# Designing a minibinder against a DUF1444 protein

A phenylalanine sits on a beta strand of our target, a DUF1444 family protein from Eubacteriales, at a site that also takes in helices and several acidic residues. The binder is a miniprotein of 63 residues. Every structure and outcome here comes from computation, and nothing has been measured.

The target, possibly one domain of the full protein: MGGKSKEAEFETYRLRIYPWVREIPEDEEGWRREGYSPEDTPLLSFVDGLMTVFVVHQGEDSYEILKDSMVPDGVSTEMLYQTACENLARDVEFVFSNTLFGGFGVIADGIHEASALCLRHIWETCTQKLEDDVLILVPARDMLLFAPQSDERAVRSMIQFAEQGWMQSRYRVTKKQYRYSRERKELTIYENN

The starting binder: MDDNIRGLAYRYNPETGEYDYENPTELPPKIAQRLFKIFPEEFVEGFAPLEEDDVIYYLFERI

Co-folded model of the target and the binder:
């Protein structure tokens, strides 16, 4: 008979779960660098090449990776994702800054900027207001950039800025490029060859 | 010195076509520090999404 049930314990932190975006590792060395295993850690691939891990906020800038052992049987990974995105939208304030080079930057707390990629309403709103698809770059945990896809100068400058961010960051995410389609209302990997 | 970067936000009023310079709000310190570290201009335009598919436009001032 333990003290708390798994469900009761989960309820003590359910509102402090957030999505963190990571590139999906291609081999075992990549998974070792992540520091957790897909076999015991809830993960959701929400777009090609990227996954969400779930973190529990422990206070200040301290976070713990949510493990399968912490999740009640009735809670699916999709339910975790929905919960985490709701918590993110409730708890983290995002502003979007115009840049001198024509694109936009997502600014928040230095921890969850990349997580905004999971908030579909942001991209739907931005593409509606810009009347264009957006190219999205997420080189680091604290760096999420986007630009109207048809603005070739802004896109080129944004890519250069993102490359510097990726090279300088301690919390790299990906060098891959993403696109939110205004018409399809869909985030997809953008393959630029 | 850079860790003490602060910022003000002036909300754009579409009815007047002007930013509301008389009613600034202070940016959260982490947002100000990050915004003006990335974009070191004294003034930066931006926006925040609203819940109903709209945005609020802002002028951000580094102080």

Each mutant is compared with the baseline, the best design so far. The starting binder has no reliably predicted position on the target.

## The loop, strand and helix

How does P28K, in a binder loop, change engagement with the target? Predicted engagement stays about the same. The model cannot place the binder confidently with either proline or lysine, so there are no contacts to interpret. The baseline stays.

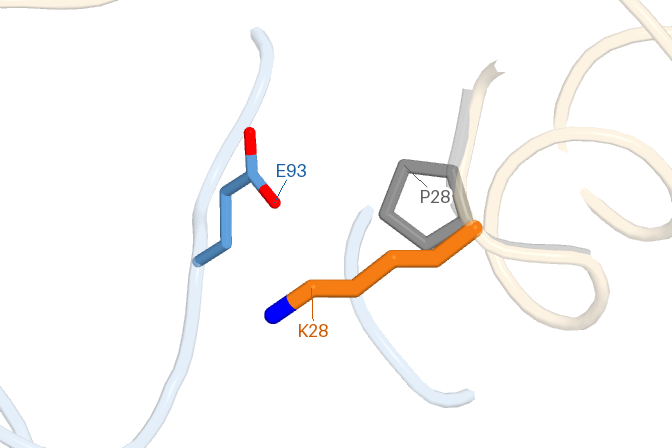
P28K near target E93, with the old side chain in gray, the new one in orange and target residues in blue. Dashes in these pictures mark polar contacts in a single prediction; a bond that most other predictions lack is treated as absent in the text.

Does P49I, in the binder's third strand, hurt or help? It helps predicted binding greatly. A convincing complex now appears, with I49 resting against the target's strand residue F96 and helix residues I122 and T125. Proline lacks a backbone NH and fits strands poorly, whereas isoleucine favors them and offers a branched, greasy side chain. Either property could explain the gain. This mutant becomes the baseline.

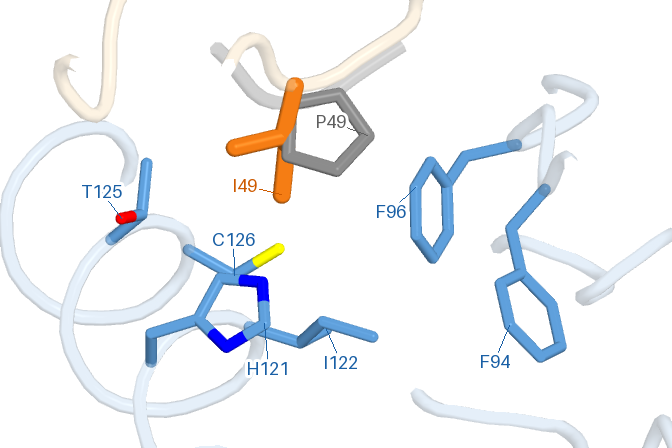
P49I with target F94, F96, H121, I122, T125 and C126.

Is K30Q, in the binder's helix, expected to bind worse? Yes, worse. Lysine lies against target D109, while glutamine only grazes target A108. A long, positive side chain probably suits this acidic loop better than a neutral one, and K30 stays.

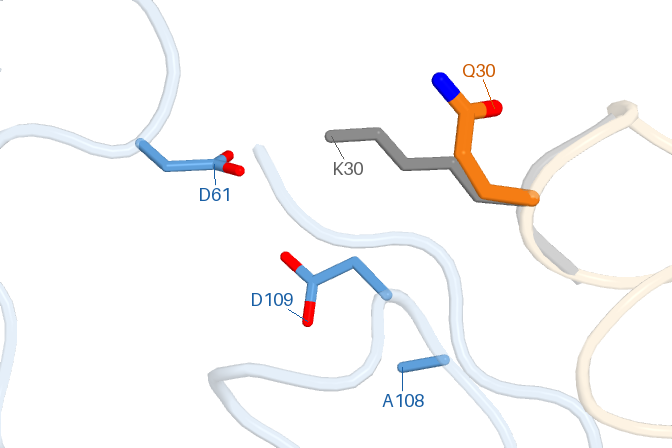
K30Q with target D61, A108 and D109.

How does P28K change engagement now that I49 is present? It strengthens predicted engagement. Proline hardly reaches target E93, but lysine lies along it and forms a salt bridge. The swap that made no difference earlier seems to need a settled complex before its charge can count. K28 joins the baseline.

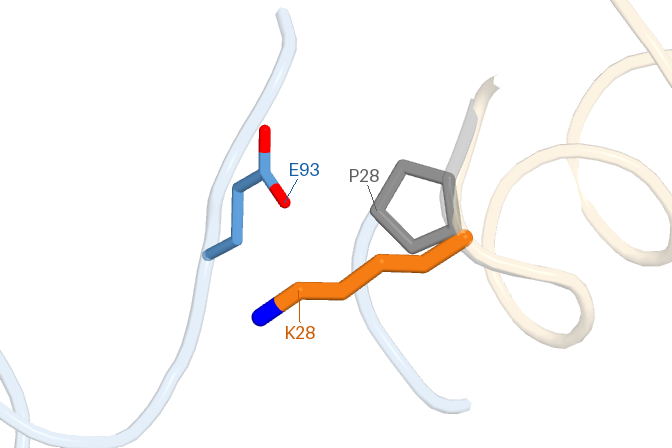
P28K with target E93.

## Around the target's strand

Does F39S + V55S hurt or help? It hurts predicted binding badly. In the baseline, binder loop residue F39 covers target S97 and T99, and V55 in the fourth strand leans on target K129. With both serines, the binder no longer has a dependable placement. Losing nonpolar surface is a plausible cause, but we cannot divide the blame between the swaps. Both are dropped.

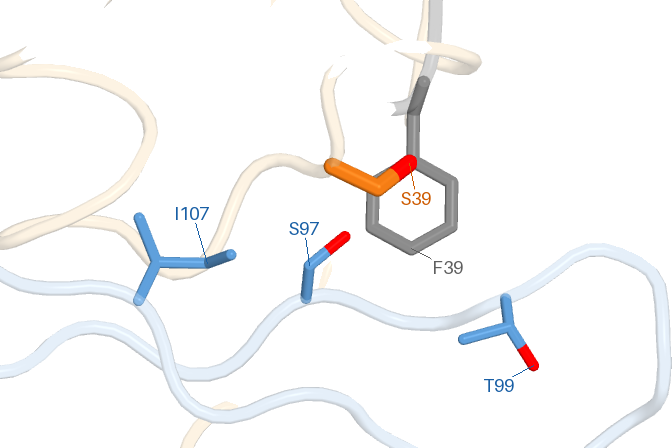
F39S with target S97, T99 and I107, the mutant laid onto the earlier design's pose.

Is D53S, in the binder's fourth strand, predicted to bind worse? No, about equally. Aspartate hydrogen-bonds to target T125, and serine keeps that bond while also nestling against the threonine. A small polar group appears sufficient, with or without charge. The baseline keeps D53.

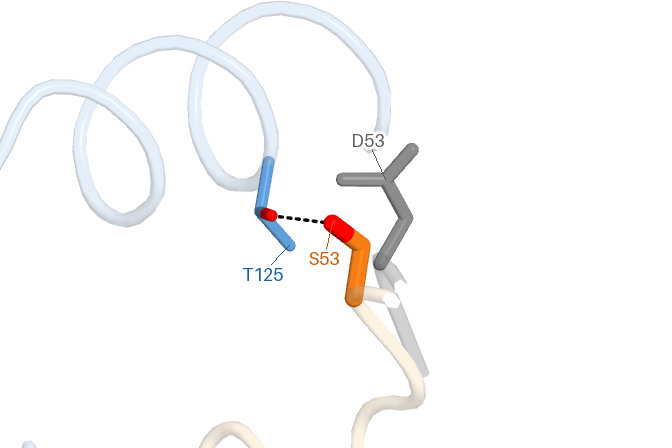
D53S with target T125.

How does A48R, in the binder's third strand, change engagement? The prediction is stronger engagement. Alanine just brushes target F94 and F96. Arginine rests on target V95 and forms a salt bridge with E93, the glutamate that binder K28 already pairs with. Its hydrocarbon stem and charged tip seem well matched to a greasy residue near an acidic one. R48 is carried forward.

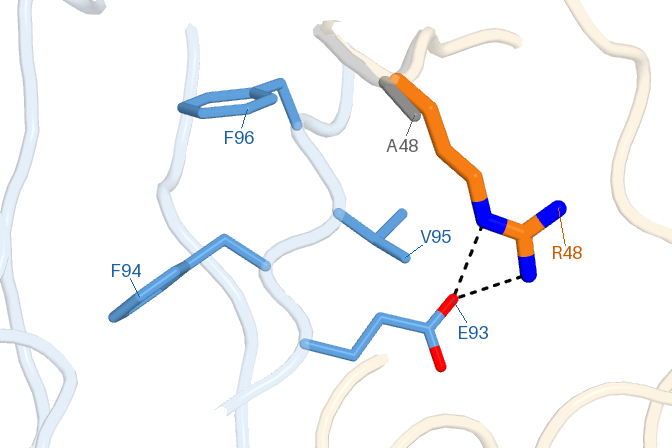
A48R with target E93, F94, V95 and F96.

Does I38E, in the binder's helix, hurt or help? Neither, in the prediction. Glutamate sits against target F161 as isoleucine does, and binder F39 now touches F161 too. Glutamate's methylenes may supply enough contact, perhaps with help from that neighbor. I38 stays.

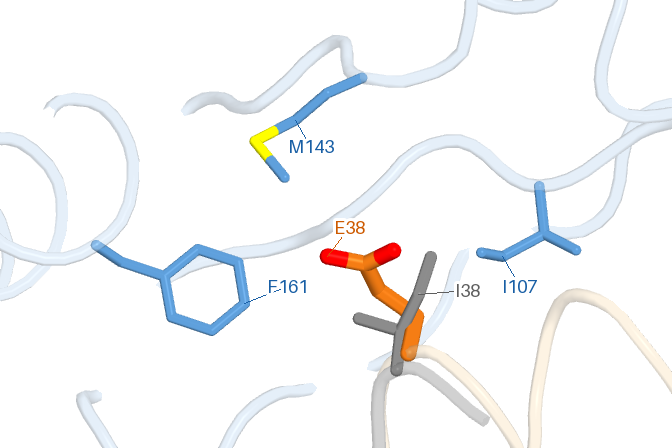
I38E with target I107, M143 and F161.

Is R48N, back in the third strand, expected to bind worse? Yes, far worse. Arginine's salt bridge to target E93 and its packing on V95 give way to glancing contacts with F94, V95 and F96. Like alanine, asparagine lacks the reach and charge. It is also a poor strand former, which may add to the cost. R48 stays.

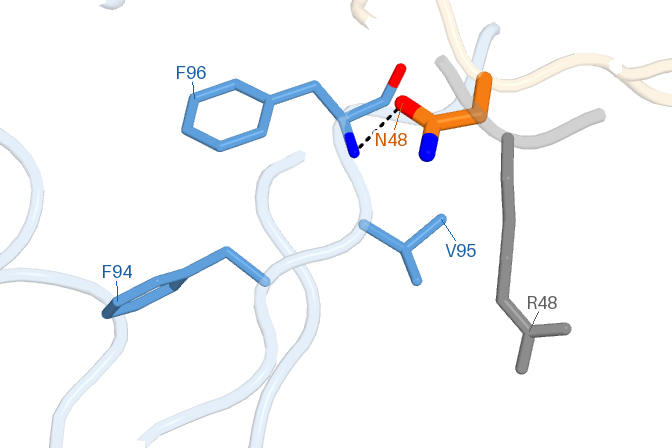
R48N with target F94, V95 and F96, the old binder laid onto the new pose.

## The acidic patch and neighboring surfaces

How does R34K, in the binder's helix, change engagement? Predicted engagement is essentially unchanged. Arginine lies against target D109, G110 and D142, forms salt bridges with E113 and D142, and hydrogen-bonds to the D142 backbone. Lysine keeps the D142 interactions and gives up the others, touching target I107 instead. This suggests that a positive charge at D142 is the important part. The baseline retains R34.

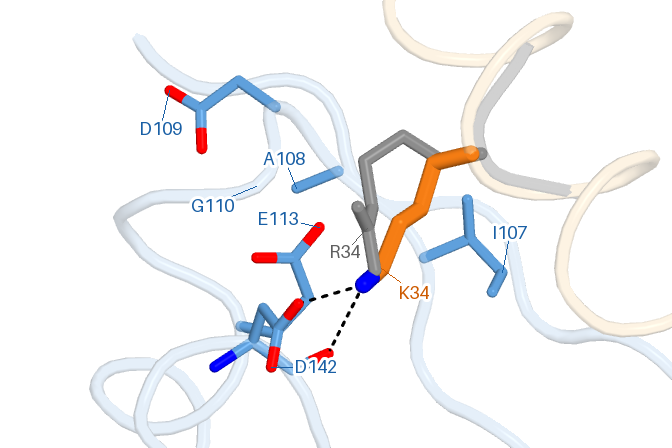
R34K with target I107, A108, D109, G110, E113 and D142.

Does F60L, in the binder's fourth strand, hurt or help? It hurts modelled binding. Phenylalanine packs against target V95, which leucine scarcely reaches. Binder R48 gains some packing with target E93, but apparently too little to replace the larger ring. F60 stays.

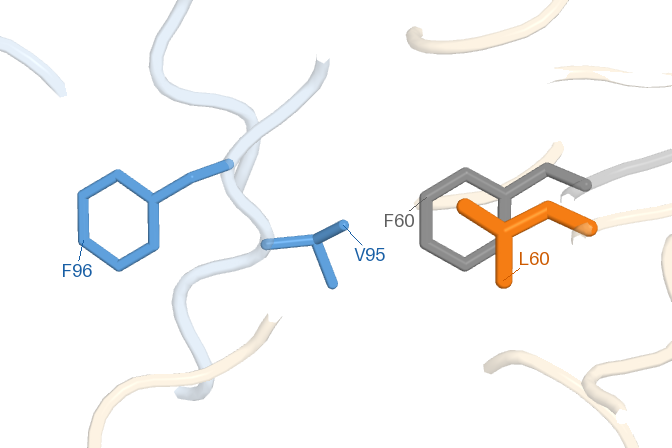
F60L with target V95 and F96.

Is E41V, in a binder loop, predicted to bind worse? No, about the same. Glutamate only skims target L100, and valine makes no lasting contact. Binder E45 also loses its packing against target N98, at no evident cost. There seems to be little at position 41 to lose, and the swap is not kept.

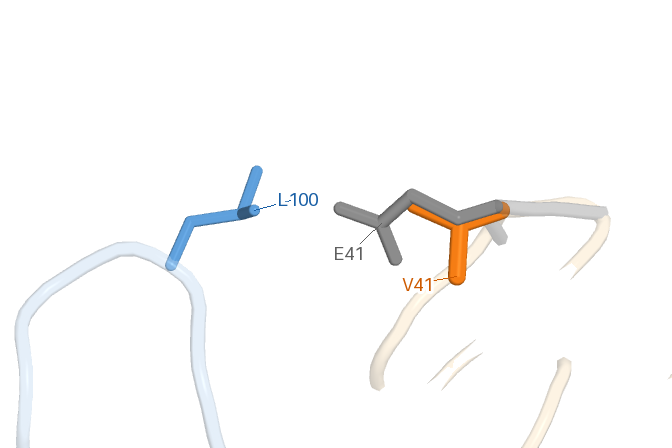
E41V with target L100.

## The hydrophobic contacts and their rim

How does I49Y, in the binder's third strand, change engagement? It weakens predicted engagement sharply. Tyrosine keeps isoleucine's contacts with target F96 and I122, loses T125, and adds A89 and F94, including a backbone hydrogen bond to F94. Binder V55 picks up T125.

Elsewhere, though, binder K28 loses its salt bridge to target E93, and binder R34 loses its salt bridge and packing with target D142. The bulky ring probably shifts the binder, so that local gains cost it distant contacts. I49 stays.

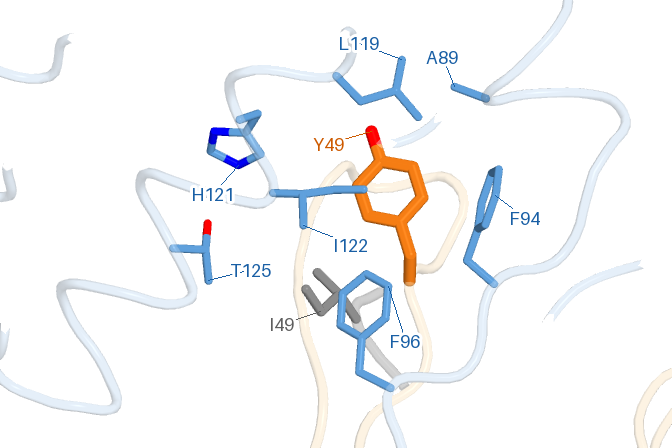
I49Y with target A89, F94, F96, L119, H121, I122 and T125.

Does I31V, in the binder's helix, hurt or help? It hurts predicted binding. Both side chains touch target E93, V95 and A108, so the contacts do not explain the drop. Valine is one carbon smaller and may simply fill the space less well. I31 stays.

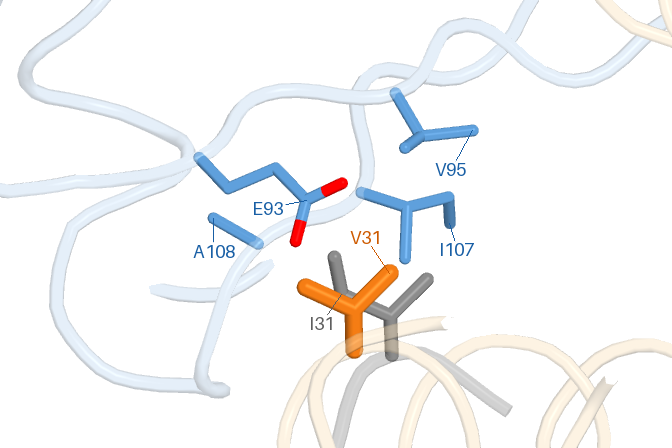
I31V with target E93, V95, I107 and A108.

Is F47Y, in the binder's third strand, expected to bind worse? Yes, much worse. Both residues make a backbone hydrogen bond with target F96 and pack against F96 and F104, but tyrosine loses target C126. Binder I38 gains contact with target I107, while the K28 salt bridge to target E93, R34's packing on target D142 and binder E45's backbone bond to target N98 all disappear. The added hydroxyl likely finds no room in this nonpolar spot and unsettles the wider interface. F47 stays.

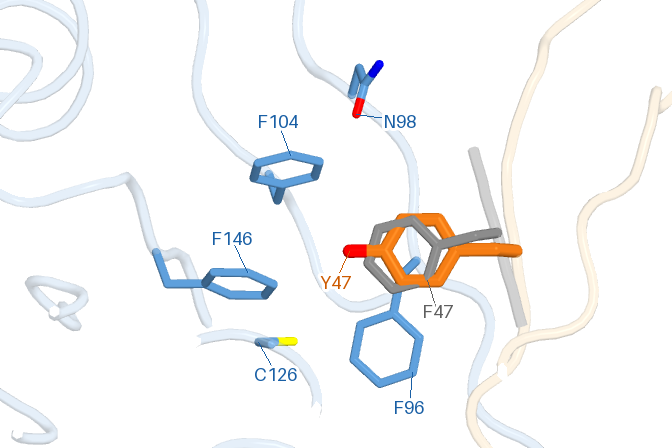
F47Y with target F96, N98, F104, C126 and F146.

How does E41M + L50D, in a binder loop and the third strand, change engagement? It strengthens predicted engagement. Methionine settles against target L100, which glutamate only skims, perhaps because it offers the nonpolar reach that both glutamate and valine lack. Position 50 makes no steady target contact as leucine or aspartate. Binder D53 and Y57 also gain packing against target H121 and K129, respectively. Neither swap is tested alone, so the credit belongs to the pair, and both are kept.

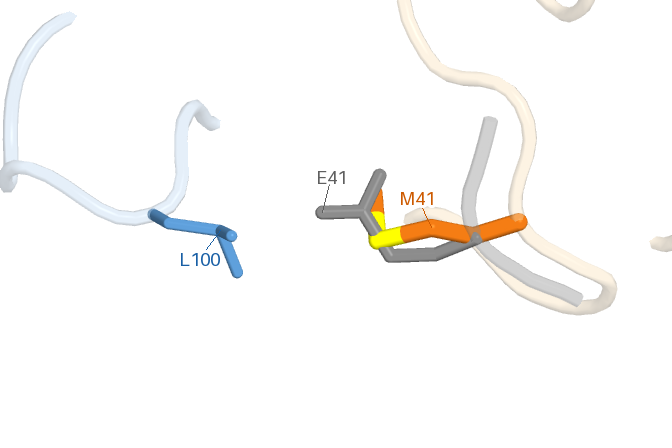
E41M with target L100.

## What this target wants

The best design carries P28K + A48R + P49I + E41M + L50D. It has a confidently modelled interface and is predicted to bind far better than the start.

Its sequence: MDDNIRGLAYRYNPETGEYDYENPTELKPKIAQRLFKIFPMEFVEGFRIDEEDDVIYYLFERI

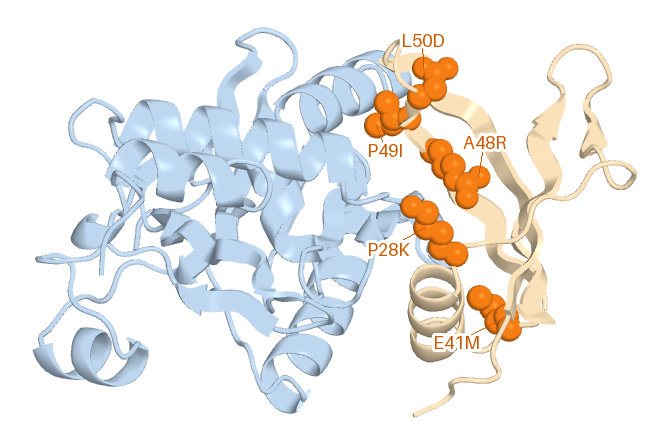
The final complex, with the target in pale blue, the binder in pale orange and side chains that differ from the start as orange spheres.

The predictions favor a binder strand that pairs with the target's strand, through backbone bonds from binder F47 to target F96 and from binder E45 to target N98. They favor closely fitted nonpolar side chains on it: phenylalanine at 47 against target F96, F104 and C126, and isoleucine at 49 against target F96, I122 and T125. Over target V95, binder I31 and F60 do better than their smaller replacements.

Around that core, the predictions favor long, positive side chains. Binder K28 and R48 pair with target E93, and binder K30 meets target D109 and, in the final model, forms a salt bridge with target D61. Arginine or lysine at 34 serves target D142. Binder positions 38 and 53 tolerate the swaps tried, and M41 is supported only together with D50.

The choices to avoid, on these predictions, are tyrosine at 47 or 49, proline at 49, short or neutral replacements at 28, 30 and 48, smaller side chains at 31 and 60, and serine at both 39 and 55.